Target: fibrinogen C-terminal domain-containing protein from Stichopus japonicus.

Target sequence: MDGGVDFNRDWNDYKQGFGFLHREFWLGNEKLAYITNQKDYELRIDFVSKSDDPYFAKYNLFRVSDEGTKYKLVGLGEYDSSSTVGQDGMDPHRGQPFSTRDRDNDGYSSYHCGSSYSNGWWFFGSNVNGYNCYNALLNYPWSNRPHWYNFPGGNNNIQYIEMKIRPV

Starting binder: MITLEERKRKLRKVGMYPAYDEDGEEYYVIKGVDKDPREEAVNPSEDNDIAELLLKWYAKKLQ

Backbone model:
Amino acid sequence: MDGGVDFNRDWNDYKQGFGFLHREFWLGNEKLAYITNQKDYELRIDFVSKSDDPYFAKYNLFRVSDEGTKYKLVGLGEYDSSSTVGQDGMDPHRGQPFSTRDRDNDGYSSYHCGSSYSNGWWFFGSNVNGYNCYNALLNYPWSNRPHWYNFPGGNNNIQYIEMKIRPV
Amino acid sequence: MITLEERKRKLRKVGMYPAYDEDGEEYYVIKGVDKDPREEAVNPSEDNDIAELLLKWYAKKLQ
């Protein structure tokens, strides 16, 4: 089955969601904002390495703000110590607004992360761990692979990544 | 009372599906990967209301 869903999408596509159920997809920022503001949810991210080893990261809260506040990652809770992926790759993304190729909200007035990486994400506007815009990028960077800083076996050693939520 | 298949259909209508960790805890996928559908043969919890929340959202949304 072809997994070629393109994550180089504009603001409206990230707002509405895209892709297919049972394939690569993004649920949609408008739905995420609605759901995560109805009750508290935890976030789990599952990884499979290129050698088929599983890893995960857990956060005890996941909340995304509405469109008027740029779908900000307003609630990313404590990184759970049971997490097996190692370092908290999402740490510099806490509180960041969402940016896409056509909507620059990243705080860099002279550098547009969404356009530069052809992606939609909660980009940050500084250099952290040698990266200007992200330490985690789960929606396929321009190199066509997801990224997690200091992932076991290397930052690009990710075969699959899945984001999911559950109520607290 | 709704059936398991009805719960699965509701999740699919809203673009979500359940996934489970190694302890059997139920999660709902918000960014998915390409998976073998046969690996999704687990029963979504009746107590999880995320599909109902999204159906309510769709019902309120104006054209």

All structures and shifts in binding described here are computed, and none has been checked by experiment.

## Step 1: Position 30

Changing binder isoleucine 30 to tyrosine greatly reduces predicted binding. Ile30, on the second strand, makes backbone hydrogen bonds to target Leu27 and Met163 and packs against both, along with Leu32, Phe62 and Ile165. The variant has no reliable pose, perhaps because this hydrophobic pocket cannot fit a hydroxyl-bearing ring. The starting design remains the template.

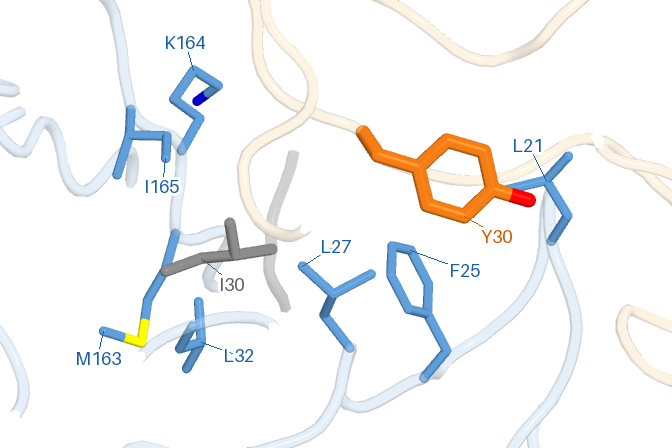
Isoleucine 30 (gray) to tyrosine (orange), overlaid on the template pose, with target residues including Leu27, Leu32 and Met163 in blue. Here and below, any dashes link polar atoms that lie close in one sampled model; the text goes by what most predictions agree on, which may be fewer bonds.

## Step 2: Positions 30 and 61

Binder isoleucine 30 to lysine, with lysine 61 to asparagine, is strongly disfavored by the calculation. Lys61, on the second helix, has no steady target contact to lose. Burying a charge in the Ile30 pocket is the likelier problem, though the complex is too uncertain to show it.

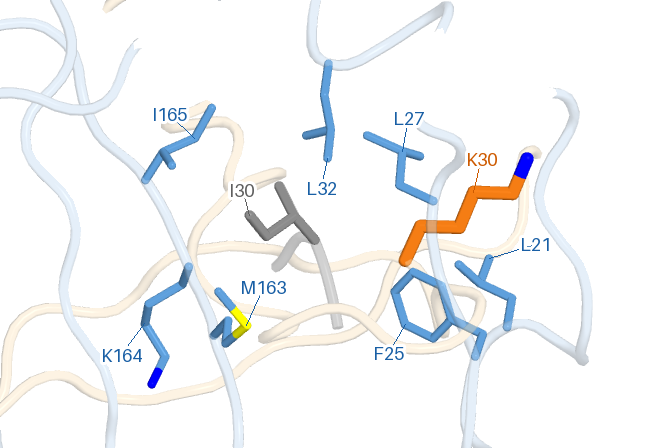
Isoleucine 30 to lysine, overlaid on the template pose, near target Leu27, Leu32 and Ile165.

## Step 3: Positions 17, 21 and 33

Predicted binding is reduced when the binder changes tyrosine 17 to phenylalanine, aspartate 21 to glutamate and valine 33 to tryptophan. Phenylalanine lacks the hydroxyl for Tyr17's hydrogen bond to target Glu162. Asp21 pairs with target Arg44, and Val33 lies against target Tyr160, Ile161 and Glu162. Without a dependable pose, the cause stays open.

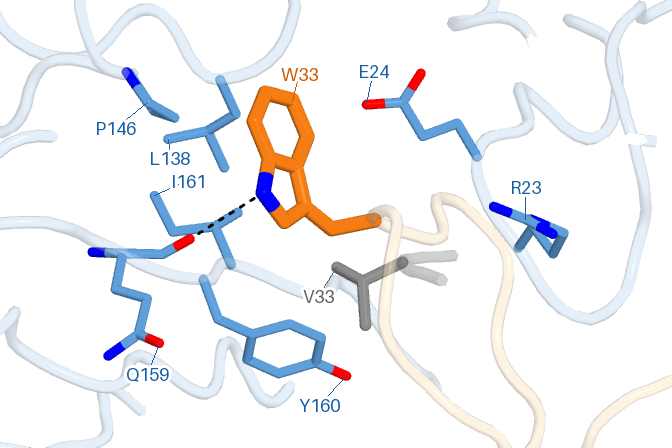
Valine 33 to tryptophan, near target Pro146, Tyr160 and Ile161.

## Step 4: Positions 22, 35 and 53

Binder glutamate 22 to arginine, lysine 35 to glutamine and leucine 53 to glutamate are together computed to be unfavorable. In the template, loop residues Glu22 and Lys35 form salt bridges with target Arg44 and Glu162 respectively, while Leu53 touches target Gln38. Arg22 might repel Arg44, but the variant's placement is uncertain.

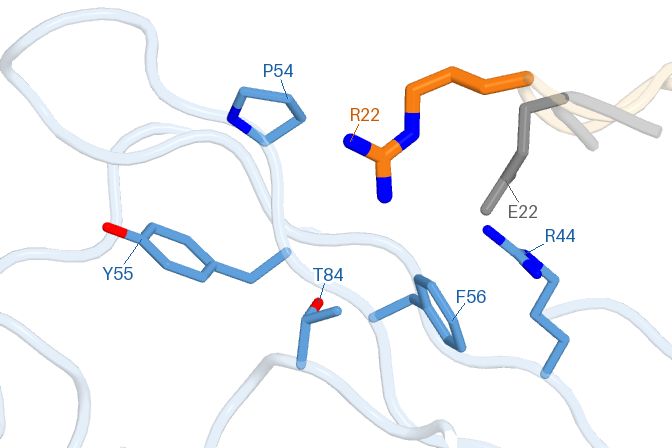
Glutamate 22 to arginine, near target Arg44 and Phe56.

## Step 5: Position 15

The calculation disfavors binder glycine 15 to isoleucine. This loop glycine only grazes target Leu21, Phe25 and Leu27, so its contacts explain little, and no clear pose emerges. A branched side chain may crowd or strain the loop.

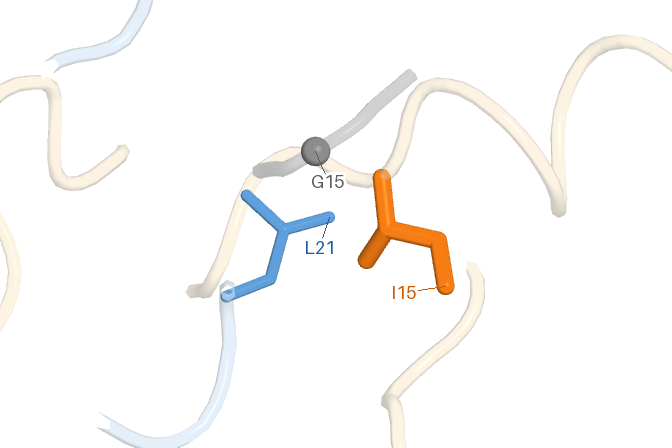
Glycine 15 to isoleucine, beside target Leu21.

## Step 6: Positions 25 and 29

With binder glutamate 25 to lysine and valine 29 to serine, predicted binding is greatly improved, and this becomes the template. Both sit on the second strand. Ser29 stays against target Phe25 and trades packing on Glu162 and Lys164 for a hydrogen bond to Glu162. Lys25 still touches target Arg166, but like charges replace the salt bridge, so its own contacts suggest no benefit.

Elsewhere, the backbone of binder Tyr20 bonds to target Lys164. The second helix gains packing on target Tyr34 and Ile35 while losing some on Tyr41 and Lys31. Neither change can be credited alone.

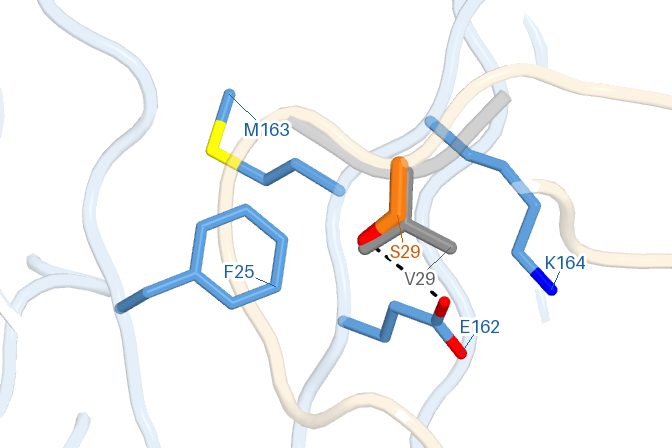
Valine 29 to serine, beside target Phe25, Glu162 and Lys164.

## Step 7: Positions 26, 29 and 56

Changing binder glutamate 26 to serine, serine 29 to alanine and lysine 56 to histidine is computed to be very unfavorable. Alanine cannot keep the side-chain hydrogen bond to target Glu162. Glu26 binds target Arg166 through its backbone, and Lys56 merely brushes target Tyr34. The binder cannot be placed reliably, leaving the loss unexplained.

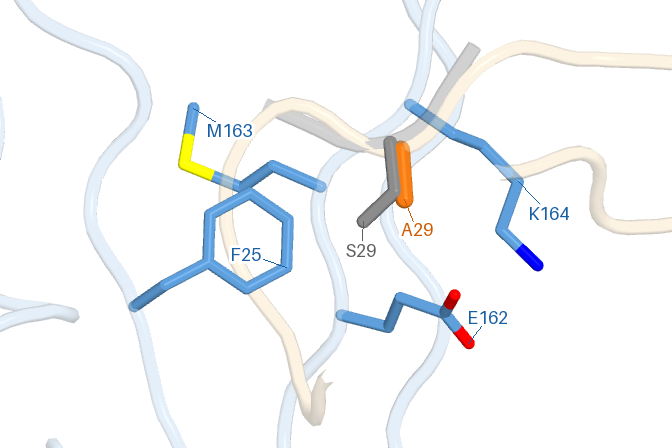
Serine 29 to alanine, near target Phe25 and Glu162.

## Step 8: Positions 21 and 31

Binder aspartate 21 to serine with lysine 31 to arginine sharply reduces predicted binding. Ser21 adds hydrogen bonds to target Arg44, Asp46 and Lys164. Like the lysine, Arg31 packs against target Phe7, Trp26 and Met163, and it adds a salt bridge to Glu24 and hydrogen bonds to Asn139 and the Leu138 backbone.

However, binder Ala19 and Tyr20 lose target Lys164, and binder Glu22 loses its salt bridge to target Arg44, although binder Asp23 gains one. These losses may matter; extra polar contacts do not guarantee a better prediction.

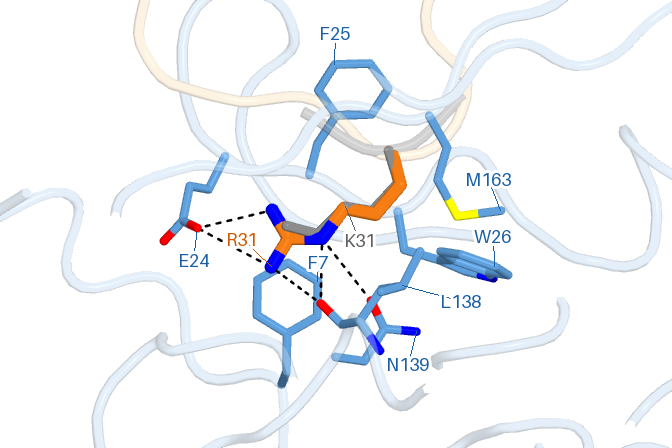
Lysine 31 to arginine, among target Phe7, Glu24, Trp26 and Asn139.

## Step 9: Position 27

The calculation strongly disfavors binder tyrosine 27 to asparagine and finds no convincing pose. Tyr27 hydrogen bonds to target Glu42 and lies against Arg44, Lys164, Ile165 and Arg166. Asparagine probably lacks the reach and flat surface to cover these long side chains.

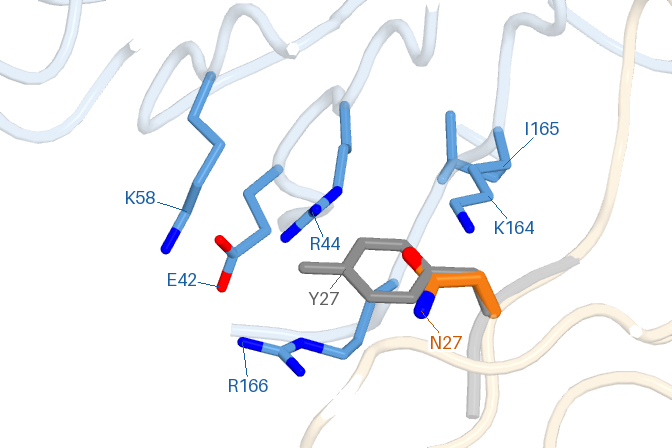
Tyrosine 27 to asparagine, near target Glu42, Arg44, Lys164 and Arg166.

## Step 10: Positions 29 and 33

Predicted binding is much reduced by binder serine 29 to isoleucine with valine 33 to tryptophan. Ile29 packs on target Phe25 and Glu162 without serine's hydrogen bond. Trp33 extends beyond target Tyr160 to Pro146 and Ile161, and its backbone bonds to Arg23. Meanwhile, binder Tyr20 and Asp21 lose contacts with target Lys164 and Arg44 respectively, so the added bulk may shift the binder.

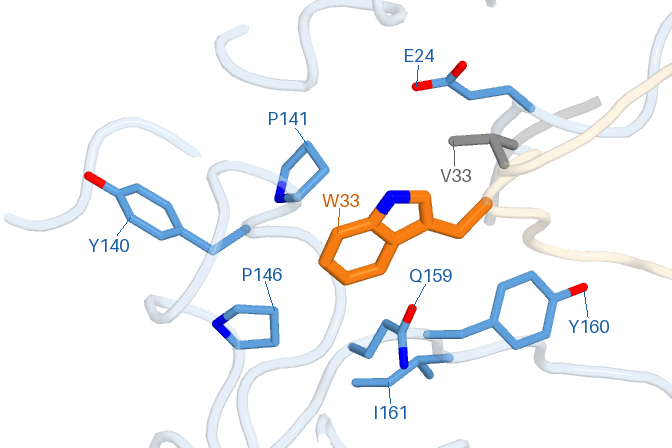
Valine 33 to tryptophan, with the template overlaid on the new pose, near target Pro146, Tyr160 and Ile161.

## Step 11: Positions 21, 28 and 32

Together, binder aspartate 21 to glutamine, tyrosine 28 to glutamine and glycine 32 to tryptophan are computed to be highly unfavorable. Asp21 rests on target Arg44, while Tyr28 and Gly32 pair through their backbones with target Ile165 and Phe25 respectively. Tryptophan may not fit where the loop runs so close, but the pose is unresolved.

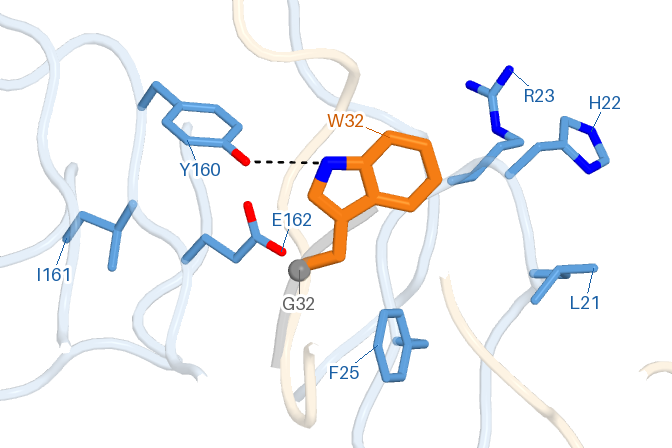
Glycine 32 to tryptophan, near target Arg23, Phe25 and Glu162.

## Step 12: Positions 25 and 57

Returning binder lysine 25 to glutamate while changing tryptophan 57 to glutamate greatly reduces predicted binding. Glu25 is compatible with the starting pose, whereas this variant has no trustworthy one. Suspicion therefore falls on losing Trp57, whose ring covers Glu30, Lys31 and Tyr34 on a target helix, though the reversion may contribute.

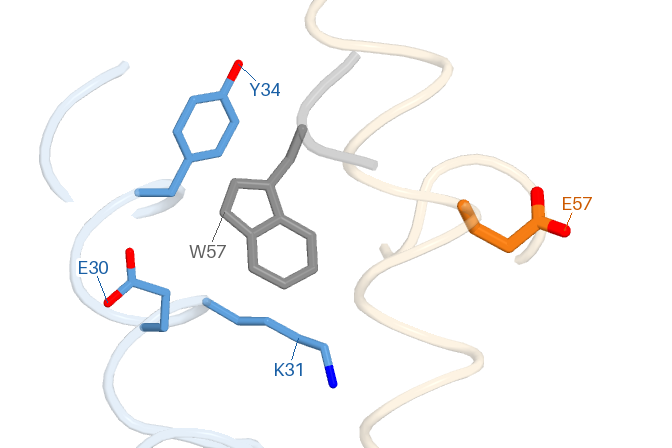
Tryptophan 57 to glutamate, overlaid on the template pose, beside target Glu30, Lys31 and Tyr34.

## Step 13: Positions 31 and 53

Binder lysine 31 to phenylalanine with leucine 53 to lysine is heavily disfavored by the calculation. Lys31 threads between target Phe7, Trp26, Leu138 and Met163, where a rigid ring may fit poorly. Lys53 brings charge to leucine's patch of target Tyr34, Ile35 and Gln38. No firm pose separates these possibilities.

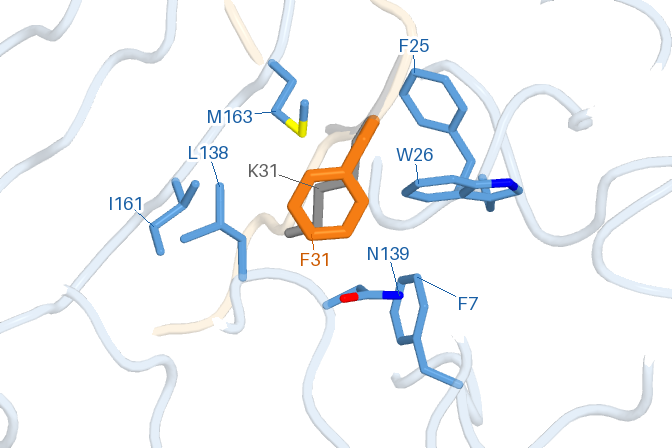
Lysine 31 to phenylalanine, near target Phe7, Trp26 and Met163.

## Step 14: Positions 12, 26 and 27

Predicted binding is far lower after binder arginine 12 to leucine, glutamate 26 to isoleucine and tyrosine 27 to aspartate. Arg12 hardly reaches target Leu21, and Glu26 bonds to the target through its backbone. The pose is uncertain, but losing the Tyr27 ring is a plausible cause, as in step 9.

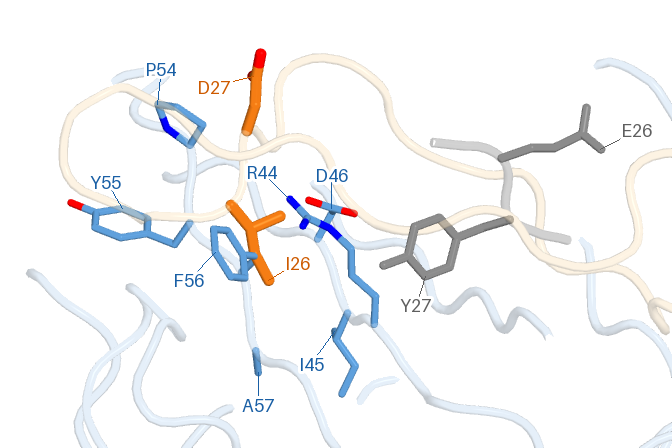
Tyrosine 27 to aspartate and glutamate 26 to isoleucine, overlaid on the template pose, with target Arg44, Asp46 and Phe56.

## Step 15: Positions 29, 35 and 53

The calculation favors binder serine 29 to valine, lysine 35 to glutamate and leucine 53 to isoleucine, giving a new template. Val29 again packs on target Phe25 and Glu162, so serine's hydrogen bond is dispensable. Glu35 still touches target Tyr160 but gives up the hydrogen bond to it and the salt bridge to Glu162. Ile53 keeps target Tyr34, Ile35 and Gln38 and also reaches Lys39, while binder Lys60 settles against Tyr34. Broader helix packing may offset the polar losses, though no change is isolated.

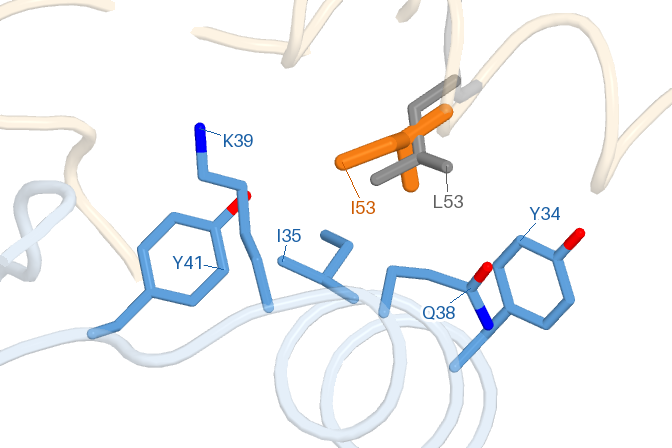
Leucine 53 to isoleucine, against target Tyr34, Ile35, Gln38 and Lys39.

## Step 16: Position 17

Changing binder tyrosine 17 to arginine improves predicted binding and is carried into the template. In this loop, tyrosine packs on target Leu21 and His22. Arginine keeps the Leu21 contact, hydrogen bonds to the backbones of Leu21 and Arg23, and forms a salt bridge with Glu162. It plausibly supplies the positive partner that Glu162 lost with binder Lys35. Binder residues 33 to 35 also rearrange their hydrogen bonds.

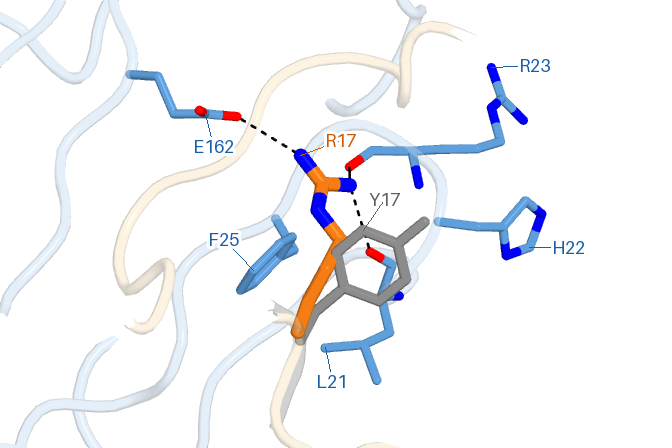
Tyrosine 17 to arginine, near target Leu21, Arg23 and Glu162.

## Step 17: Positions 34 and 35

Binder aspartate 34 to glycine with glutamate 35 to histidine is computed to be strongly unfavorable. Gly34 forfeits a salt bridge to target Arg23 and a hydrogen bond to the Glu24 backbone. His35 loses the packing and backbone bond with target His22. The loop appears to loosen, and binder Asp21 also loses its salt bridge to target Arg44.

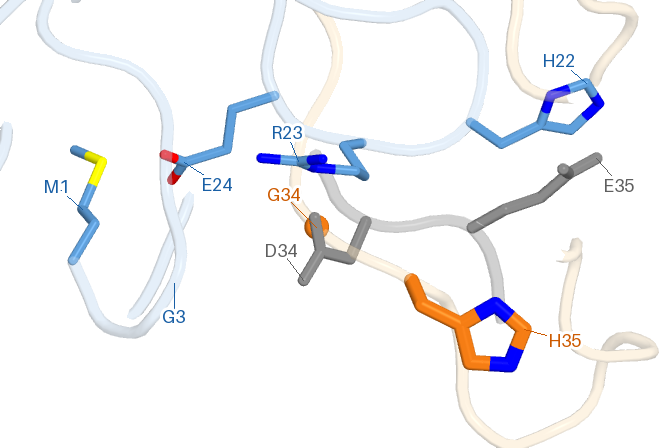
Aspartate 34 to glycine and glutamate 35 to histidine, near target His22, Arg23 and Glu24.

## What the predictions favor

The step 16 template is best overall, with a confidently modelled interface and predicted binding greatly improved over the start. It carries tyrosine 17 to arginine, glutamate 25 to lysine, lysine 35 to glutamate and leucine 53 to isoleucine.

Final binder: MITLEERKRKLRKVGMRPAYDEDGKEYYVIKGVDEDPREEAVNPSEDNDIAEILLKWYAKKLQ

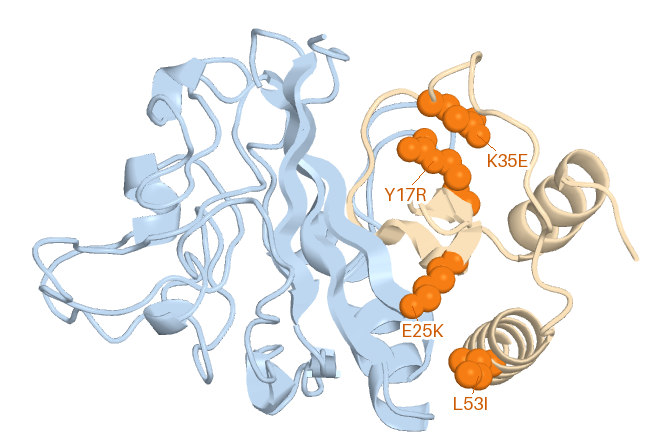
The final complex, with the target pale blue, the binder pale orange and side chains that differ from the start as orange spheres.

The predictions favor a binder strand paired with target Met163 and Ile165, with aliphatic Ile30 in the hydrophobic pocket and aromatic Tyr27 across target Arg44, Lys164 and Arg166. Binder Arg17 suits target Glu162 and the nearby loop backbone. These side-chain preferences have the clearest support, from single changes.

Combined changes suggest keeping binder Lys31, valine or serine at 29, acids at 21 and 22 facing target Arg44, and Asp34 and Glu35 along the target's His22 loop. On the binder helix, Ile53 and Trp57 cover the patch around target Tyr34. Lys25 accompanies the largest predicted gain, but its role is unexplained.

The calculation argues against bulk at binder positions 15, 32 and 33, a ring or charge at 30, short polar residues at 27, and charges at 53 or 57, although several of these appear only alongside other changes.